Reading an antibody interface on a DUF3319 protein

The starting design is an antibody Fv that sits across a helix and neighbouring strands of its target, a DUF3319 domain-containing protein. Every structure and binding verdict here comes from computation, not experiment.

Target sequence: MAAATYRGFTLKTAGNSTDVWQVQIKNHTLSGSMPAVKKSIDWFCDTANIIDPKEFGSLGNKKETEGSPVQEDFHGYTLKNDNGNPNEWYCFFNGKLIKGGKLAMQKHIEAYLIAKQKAEQQQKK

Starting design: VH: QVQLVQSGAEVKKPGASVKVSCKASGYTFTQSYINWVRQAPGQGLEWMGEILIDVGLIAYDEKFQGRVTMTRDTSISTAYMELSRLRSDDTAVYYCARTDILDITSIDYWGQGTTVTVSS VL: DIQMTQSPSFLSASVGDRVTITCRASQSINNSLAWYQQKPEKAPKRLIYKASTLDSGVPSRFSGSGSGTEFTLTISSLQPEDFATYYCQQGLQIPSTFGQGTKLEIK

Here is the predicted structure of the unmutated complex.
Amino acid sequence: MAAATYRGFTLKTAGNSTDVWQVQIKNHTLSGSMPAVKKSIDWFCDTANIIDPKEFGSLGNKKETEGSPVQEDFHGYTLKNDNGNPNEWYCFFNGKLIKGGKLAMQKHIEAYLIAKQKAEQQQKK
Amino acid sequence: QVQLVQSGAEVKKPGASVKVSCKASGYTFTQSYINWVRQAPGQGLEWMGEILIDVGLIAYDEKFQGRVTMTRDTSISTAYMELSRLRSDDTAVYYCARTDILDITSIDYWGQGTTVTVSS
Amino acid sequence: DIQMTQSPSFLSASVGDRVTITCRASQSINNSLAWYQQKPEKAPKRLIYKASTLDSGVPSRFSGSGSGTEFTLTISSLQPEDFATYYCQQGLQIPSTFGQGTKLEIK
Repeated sequence: MAAATYRGFTLKTAGNSTDVWQVQIKNHTLSGSMPAVKKSIDWFCDTANIIDPKEFGSLGNKKETEGSPVQEDFHGYTLKNDNGNPNEWYCFFNGKLIKGGKLAMQKHIEAYLIAKQKAEQQQKK
Repeated sequence: QVQLVQSGAEVKKPGASVKVSCKASGYTFTQSYINWVRQAPGQGLEWMGEILIDVGLIAYDEKFQGRVTMTRDTSISTAYMELSRLRSDDTAVYYCARTDILDITSIDYWGQGTTVTVSS
Repeated sequence: DIQMTQSPSFLSASVGDRVTITCRASQSINNSLAWYQQKPEKAPKRLIYKASTLDSGVPSRFSGSGSGTEFTLTISSLQPEDFATYYCQQGLQIPSTFGQGTKLEIK
């Protein structure tokens, strides 16, 4: 069993596997690759939400060590890119992880905000 | 009134492809997601994937990755699901189903379903 | 993937009975749970979303409760039209997953 510490969390290998790591966050046990588990820890630290390491899939497996991480705030949403690939941005959006191009995510966030504002105006009537 | 109307039943041979359409009306199509969910005879509901209509971003269940393609045409308010390399265990009713952009955690409206039968 | 387990898989009850169906998630899904009713040869219909919010037009005898990993759907006074299969669904994480269903028969 191997162990590591990351942002105050203890990560341990699961059973006999050297490729599957586990962390305890609150009452949840999260499992996945080391990069994916670290991303779930980051997500929890940044947003107070728990997300399964599987949601980071290929983003967590190959690209942790490539390129400089970039982060951009857009209307209160945090858009992240770990490797500089223009199609591999990701965002925790209203309870879900969405992935893709930055401009597409920004457009989606704007569409949501327009729909939300319209719904709020209808409630004032 | 929200309505999702799907294309008609299909009978296919193993190895073929099927493309099911889903025409939306009664709401702003681009302010939604379309989910695709299937149900084999006598079985439960199985989520296949979703498409964010305004931008075309997709997510598939891993078991369908490589065989499923979800697209949409916003000019005619229609979503499509194509499943290739069909097998007999792909026999099912295929539903398109809406998720509202304001509440993305569940499905609020379902199409009537499209029966796809895969047999030799 | 988050596994959703319903119990019971089959339930027989009488008109007027109080019926409870449970759904357990393999990890916390906060309140991102919905309940659906499906009658034979029909599409599912949403009853409850966000664990406890009753959908428009759904009779008040239906209610939902729970958070985290354990959820219930309750029908306070069973009616003949409630014969159906009931599914829970988590909408927090991809892939979204359904429980295996609970078939409710009315005596």

Residues are numbered sequentially along each chain, not by an antibody scheme. The heavy-chain loops cover the target helix from Ala104 to Lys116 and reach the strand residues Phe93 and Lys96. The light chain meets target His28 and Glu55. Each mutant is made from and compared with the current lead, initially this design.

Does light L92F increase binding, decrease it or leave it unchanged? Result: predicted binding increases greatly, and the mutant becomes the current lead.

In CDR-L3, light Leu92 only grazes target Gly95 and Lys96. Phenylalanine nestles against target Ile51, Phe92 and Leu97, and its backbone hydrogen-bonds to that of Leu97. The larger ring probably fills a hydrophobic patch that leucine covers poorly. Light Gln93 also gains a hydrogen bond to target Glu55, while heavy Val55 and Ile101 lose contact with target Ala104 and His108, respectively.

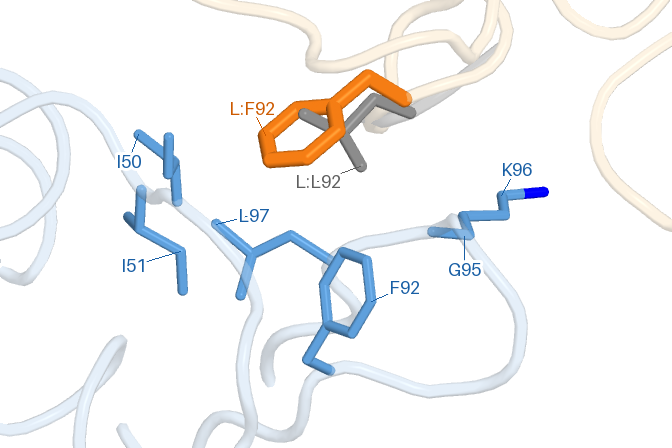
Light L92F beside target Ile51, Phe92 and Leu97, with the old side chain gray, the new one orange and target residues blue. Here and below, any dashes link polar atoms that lie close in one sampled model; the text counts only contacts that most of the models share.

Is light I94N a stronger binder, a weaker one or no different? Result: essentially no change is predicted, so the current lead stays.

This CDR-L3 isoleucine rests against target Lys96, whereas asparagine hydrogen-bonds to it. Lysine offers both a greasy stem and a polar tip, and the two interactions may be worth about the same.

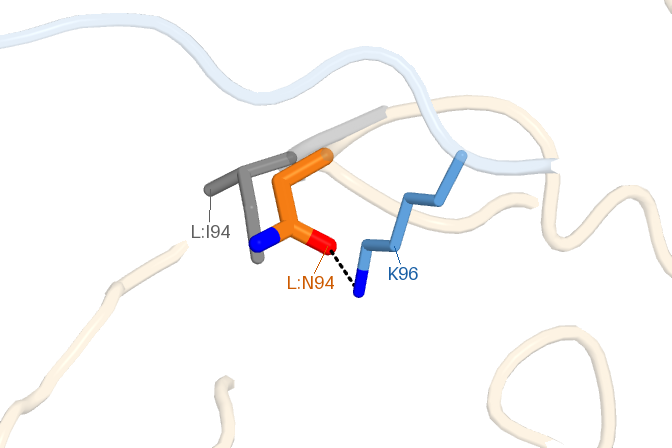
Light I94N beside target Lys96.

What is heavy T28E/D54A with light I94N likely to do to binding? Result: it is predicted to enhance it, and all three substitutions carry forward.

Light Asn94 again hydrogen-bonds to target Lys96. Heavy position 28, in CDR-H1, has no lasting target contact before or after, and heavy position 54, in CDR-H2, only brushes target Ala111 either way. Since I94N alone is neutral, the heavy substitutions seem to contribute, but the contacts do not reveal which or how.

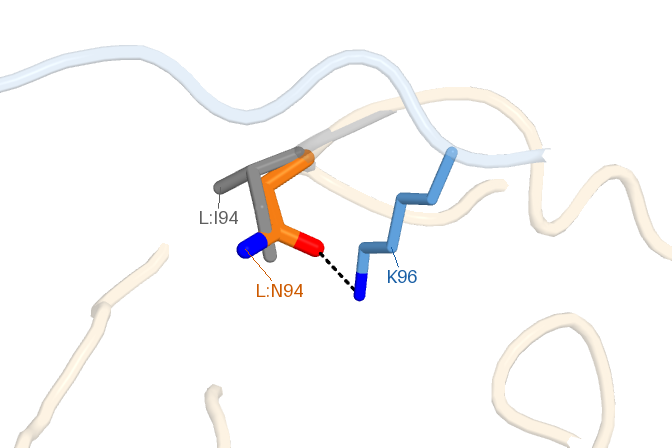
Light I94N in the triple mutant, with target Lys96.

Would light F92I outcompete the current lead for the target? Result: no, it is expected to lose by a wide margin.

Isoleucine gives up the ring's contacts with target Phe92 and Leu97, including the backbone hydrogen bond, and merely skims Gly95 and Lys96. Heavy Ile104 also loses touch with target Asn94. Hydrophobicity alone appears insufficient without the right size and shape.

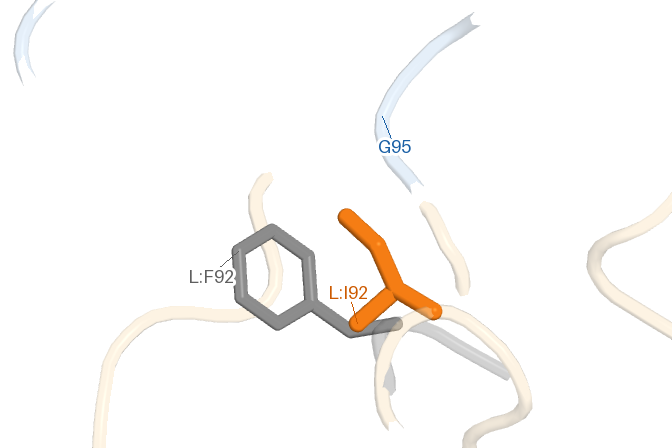
Light F92I beside target Gly95.

How should heavy G56E/I101F with light S32R rank against the current lead? Result: far below it in predicted binding.

In CDR-H3, heavy Ile101 lies against target Ala111 and Tyr112. Phenylalanine instead meets Tyr112, Ala115 and Lys116, with a backbone hydrogen bond to Tyr112. Light Arg32, in CDR-L1, keeps serine's hydrogen bond to the target Gly95 backbone and also leans on that residue. Heavy position 56 makes no consistent contact either way.

The antibody shifts, separating heavy Leu57 from target Ala104 and heavy Leu102 from target Tyr112 and Ala115. The new ring may displace its neighbour, though no substitution can be blamed individually.

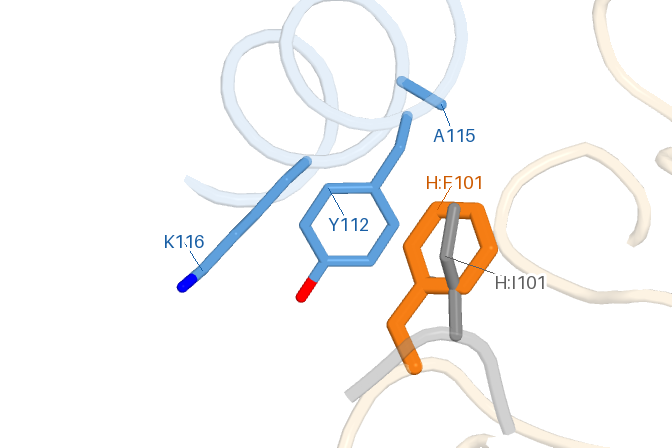
Heavy I101F with target Tyr112, Ala115 and Lys116.

Should heavy Y33I/L57V/I104L be avoided? Result: yes, modelled binding drops sharply.

In the current lead, heavy Tyr33 presses against and hydrogen-bonds to target His108, heavy Leu57 touches target Ala104, and heavy Ile104 fits against target Phe93, Asn94 and Lys96. With all three heavy CDRs altered, the mutant cannot be placed reliably on the target, so its new contacts are unknown.

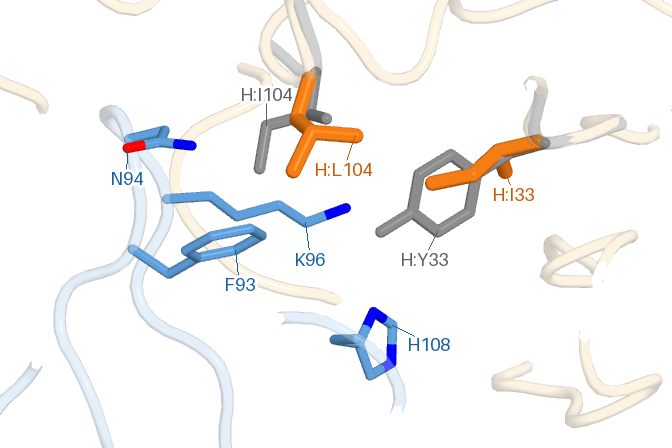
Heavy Y33I/I104L overlaid on the current lead's pose, with target Phe93, Asn94, Lys96 and His108.

Does heavy Y33I alone raise binding, lower it or leave it unchanged? Result: computed binding falls steeply.

Again no dependable placement emerges. Isoleucine has neither the ring nor the hydroxyl that this CDR-H1 tyrosine offers target His108, which plausibly explains the loss. Y33I could account for the preceding result by itself, though that does not clear L57V or I104L.

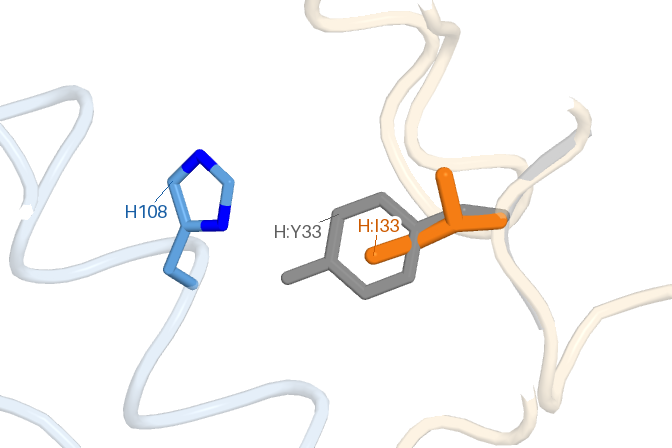
Heavy Y33I overlaid on the current lead's pose, with target His108.

Where does light F92L belong: stronger binder, weaker binder or no change? Result: it is predicted to be a much weaker binder.

Leucine retains the backbone hydrogen bond to target Leu97 but loses the snug fit against target Phe92 and Leu97. This suggests that the ring's packing supplies much of phenylalanine's advantage.

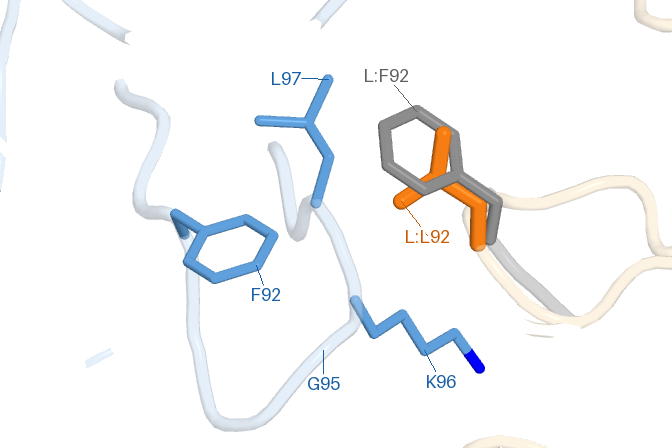
Light F92L with target Phe92, Gly95, Lys96 and Leu97.

What is heavy I104K likely to do to binding? Result: it is expected to diminish it severely.

This CDR-H3 isoleucine sits against target Phe93, Asn94 and Lys96. Lysine would bring a positive charge into a close-fitting spot beside another lysine. Repulsion and the cost of burying charge are reasonable suspects, but the mutant yields no trustworthy pose to inspect.

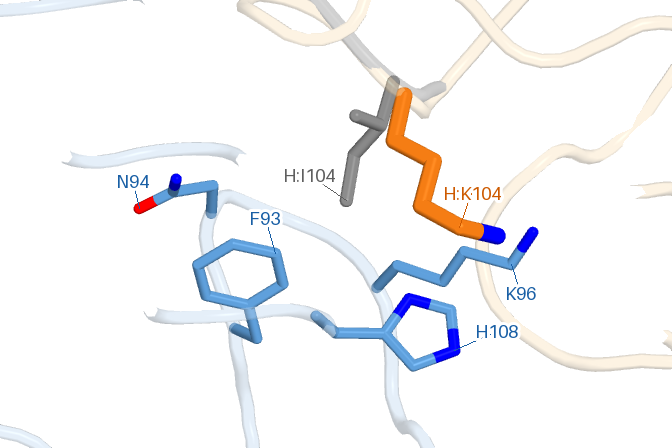
Heavy I104K overlaid on the current lead's pose, with target Phe93, Asn94, Lys96 and His108.

Would heavy Q31D outcompete the current lead? Result: yes, by prediction it would, and it becomes the current lead.

Aspartate preserves this CDR-H1 glutamine's contact with target Ala115 and adds a salt bridge to target Lys118, about a helical turn along. The gain probably comes from pairing that charge without sacrificing the existing contact.

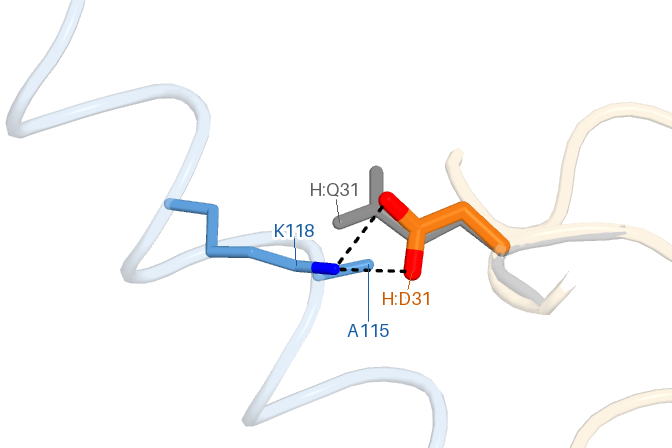
Heavy Q31D with target Ala115 and Lys118.

Where should light N94S rank against the current lead? Result: below it in modelled binding.

Asparagine's hydrogen bond to target Lys96 disappears, leaving only a glancing contact. Serine is probably too short to supply either that bond or the packing that isoleucine offers here.

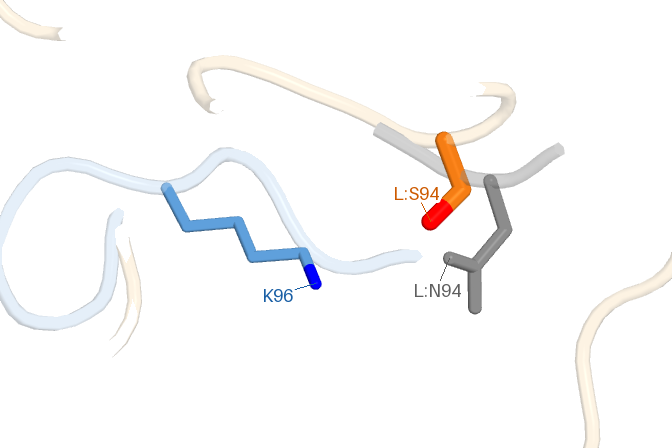
Light N94S beside target Lys96.

Should heavy Y33F/E50L with light S28D be avoided? Result: yes, predicted binding drops a long way.

Heavy Y33F removes the hydroxyl available to target His108, and heavy E50L removes a CDR-H2 salt bridge to target Lys96. Light Ser28 sits loosely by target His28 and Asp52, where aspartate could meet a like charge. Any of these might hurt, but the mutant's position is too uncertain to read, and their effects cannot be separated.

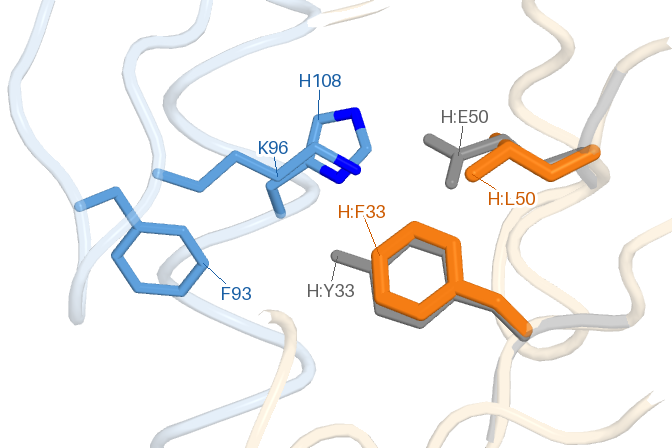
Heavy Y33F/E50L overlaid on the current lead's pose, with target Phe93, Lys96 and His108.

Is binding increased, decreased or unchanged by heavy L52D? Result: greatly decreased, according to the prediction.

In CDR-H2, heavy Leu52 covers target His108 and Ala111. Aspartate trades that coverage for a hydrogen bond to His108. Heavy Ile101 gains contact with the same histidine, but heavy Ile104 parts from target Asn94, and light Phe92 loses its packing against target Leu97. The new bond apparently cannot repay the lost nonpolar contact and the cost of stripping water from a carboxylate.

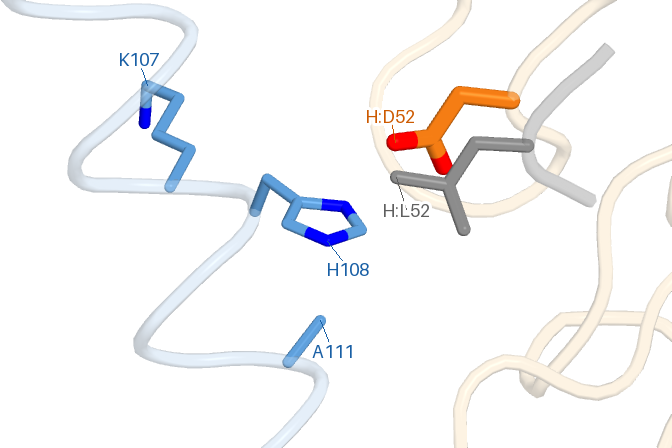
Heavy L52D with target Lys107, His108 and Ala111.

With heavy Asp31 now present, does light F92L give a stronger binder, a weaker one or no change? Result: a weaker binder is predicted, and the current lead stays.

As before, leucine keeps the backbone bond to target Leu97 but loses the ring's contacts with target Phe92 and Leu97. The penalty is milder in this background, for reasons the local contacts do not show.

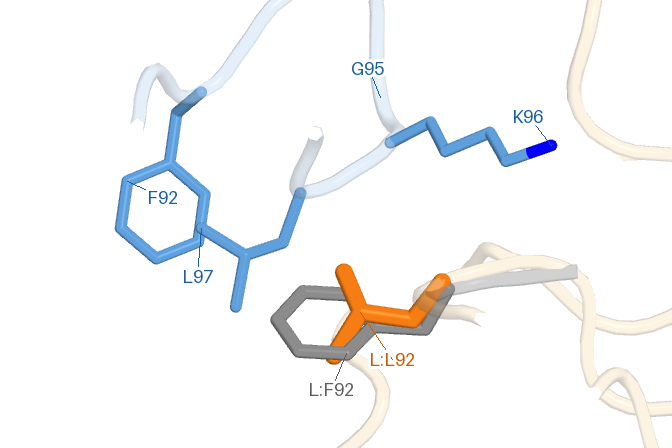
Light F92L in the heavy Asp31 background, with target Phe92, Gly95, Lys96 and Leu97.

The best design of the series carries heavy T28E/Q31D/D54A and light L92F/I94N. It ranks far above the start in predicted binding, and its interface is modelled with confidence.

Final design: VH: QVQLVQSGAEVKKPGASVKVSCKASGYEFTDSYINWVRQAPGQGLEWMGEILIAVGLIAYDEKFQGRVTMTRDTSISTAYMELSRLRSDDTAVYYCARTDILDITSIDYWGQGTTVTVSS VL: DIQMTQSPSFLSASVGDRVTITCRASQSINNSLAWYQQKPEKAPKRLIYKASTLDSGVPSRFSGSGSGTEFTLTISSLQPEDFATYYCQQGFQNPSTFGQGTKLEIK

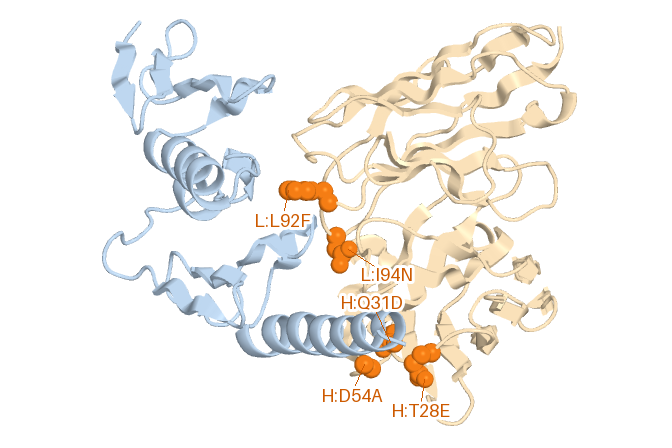
The final complex, with the target pale blue, the binder pale orange and side chains that differ from the start as orange spheres.

On the target's strands, the predictions favor phenylalanine at light 92, lying against target Phe92 and Leu97, over leucine or isoleucine. Around target Lys96, they favor hydrophobic isoleucine over lysine at heavy 104, and asparagine over the shorter serine at light 94, where isoleucine also serves. Heavy Glu50 supplies a salt bridge to that lysine, although its value is never tested alone.

Along the helix, the predictions favor tyrosine at heavy 33 and nonpolar leucine at heavy 52, both against target His108, plus an acidic side chain at heavy 31 for target Lys118. Added charge looks useful where it finds an opposite charge and preserves packing, and best avoided where it replaces a close hydrophobic contact.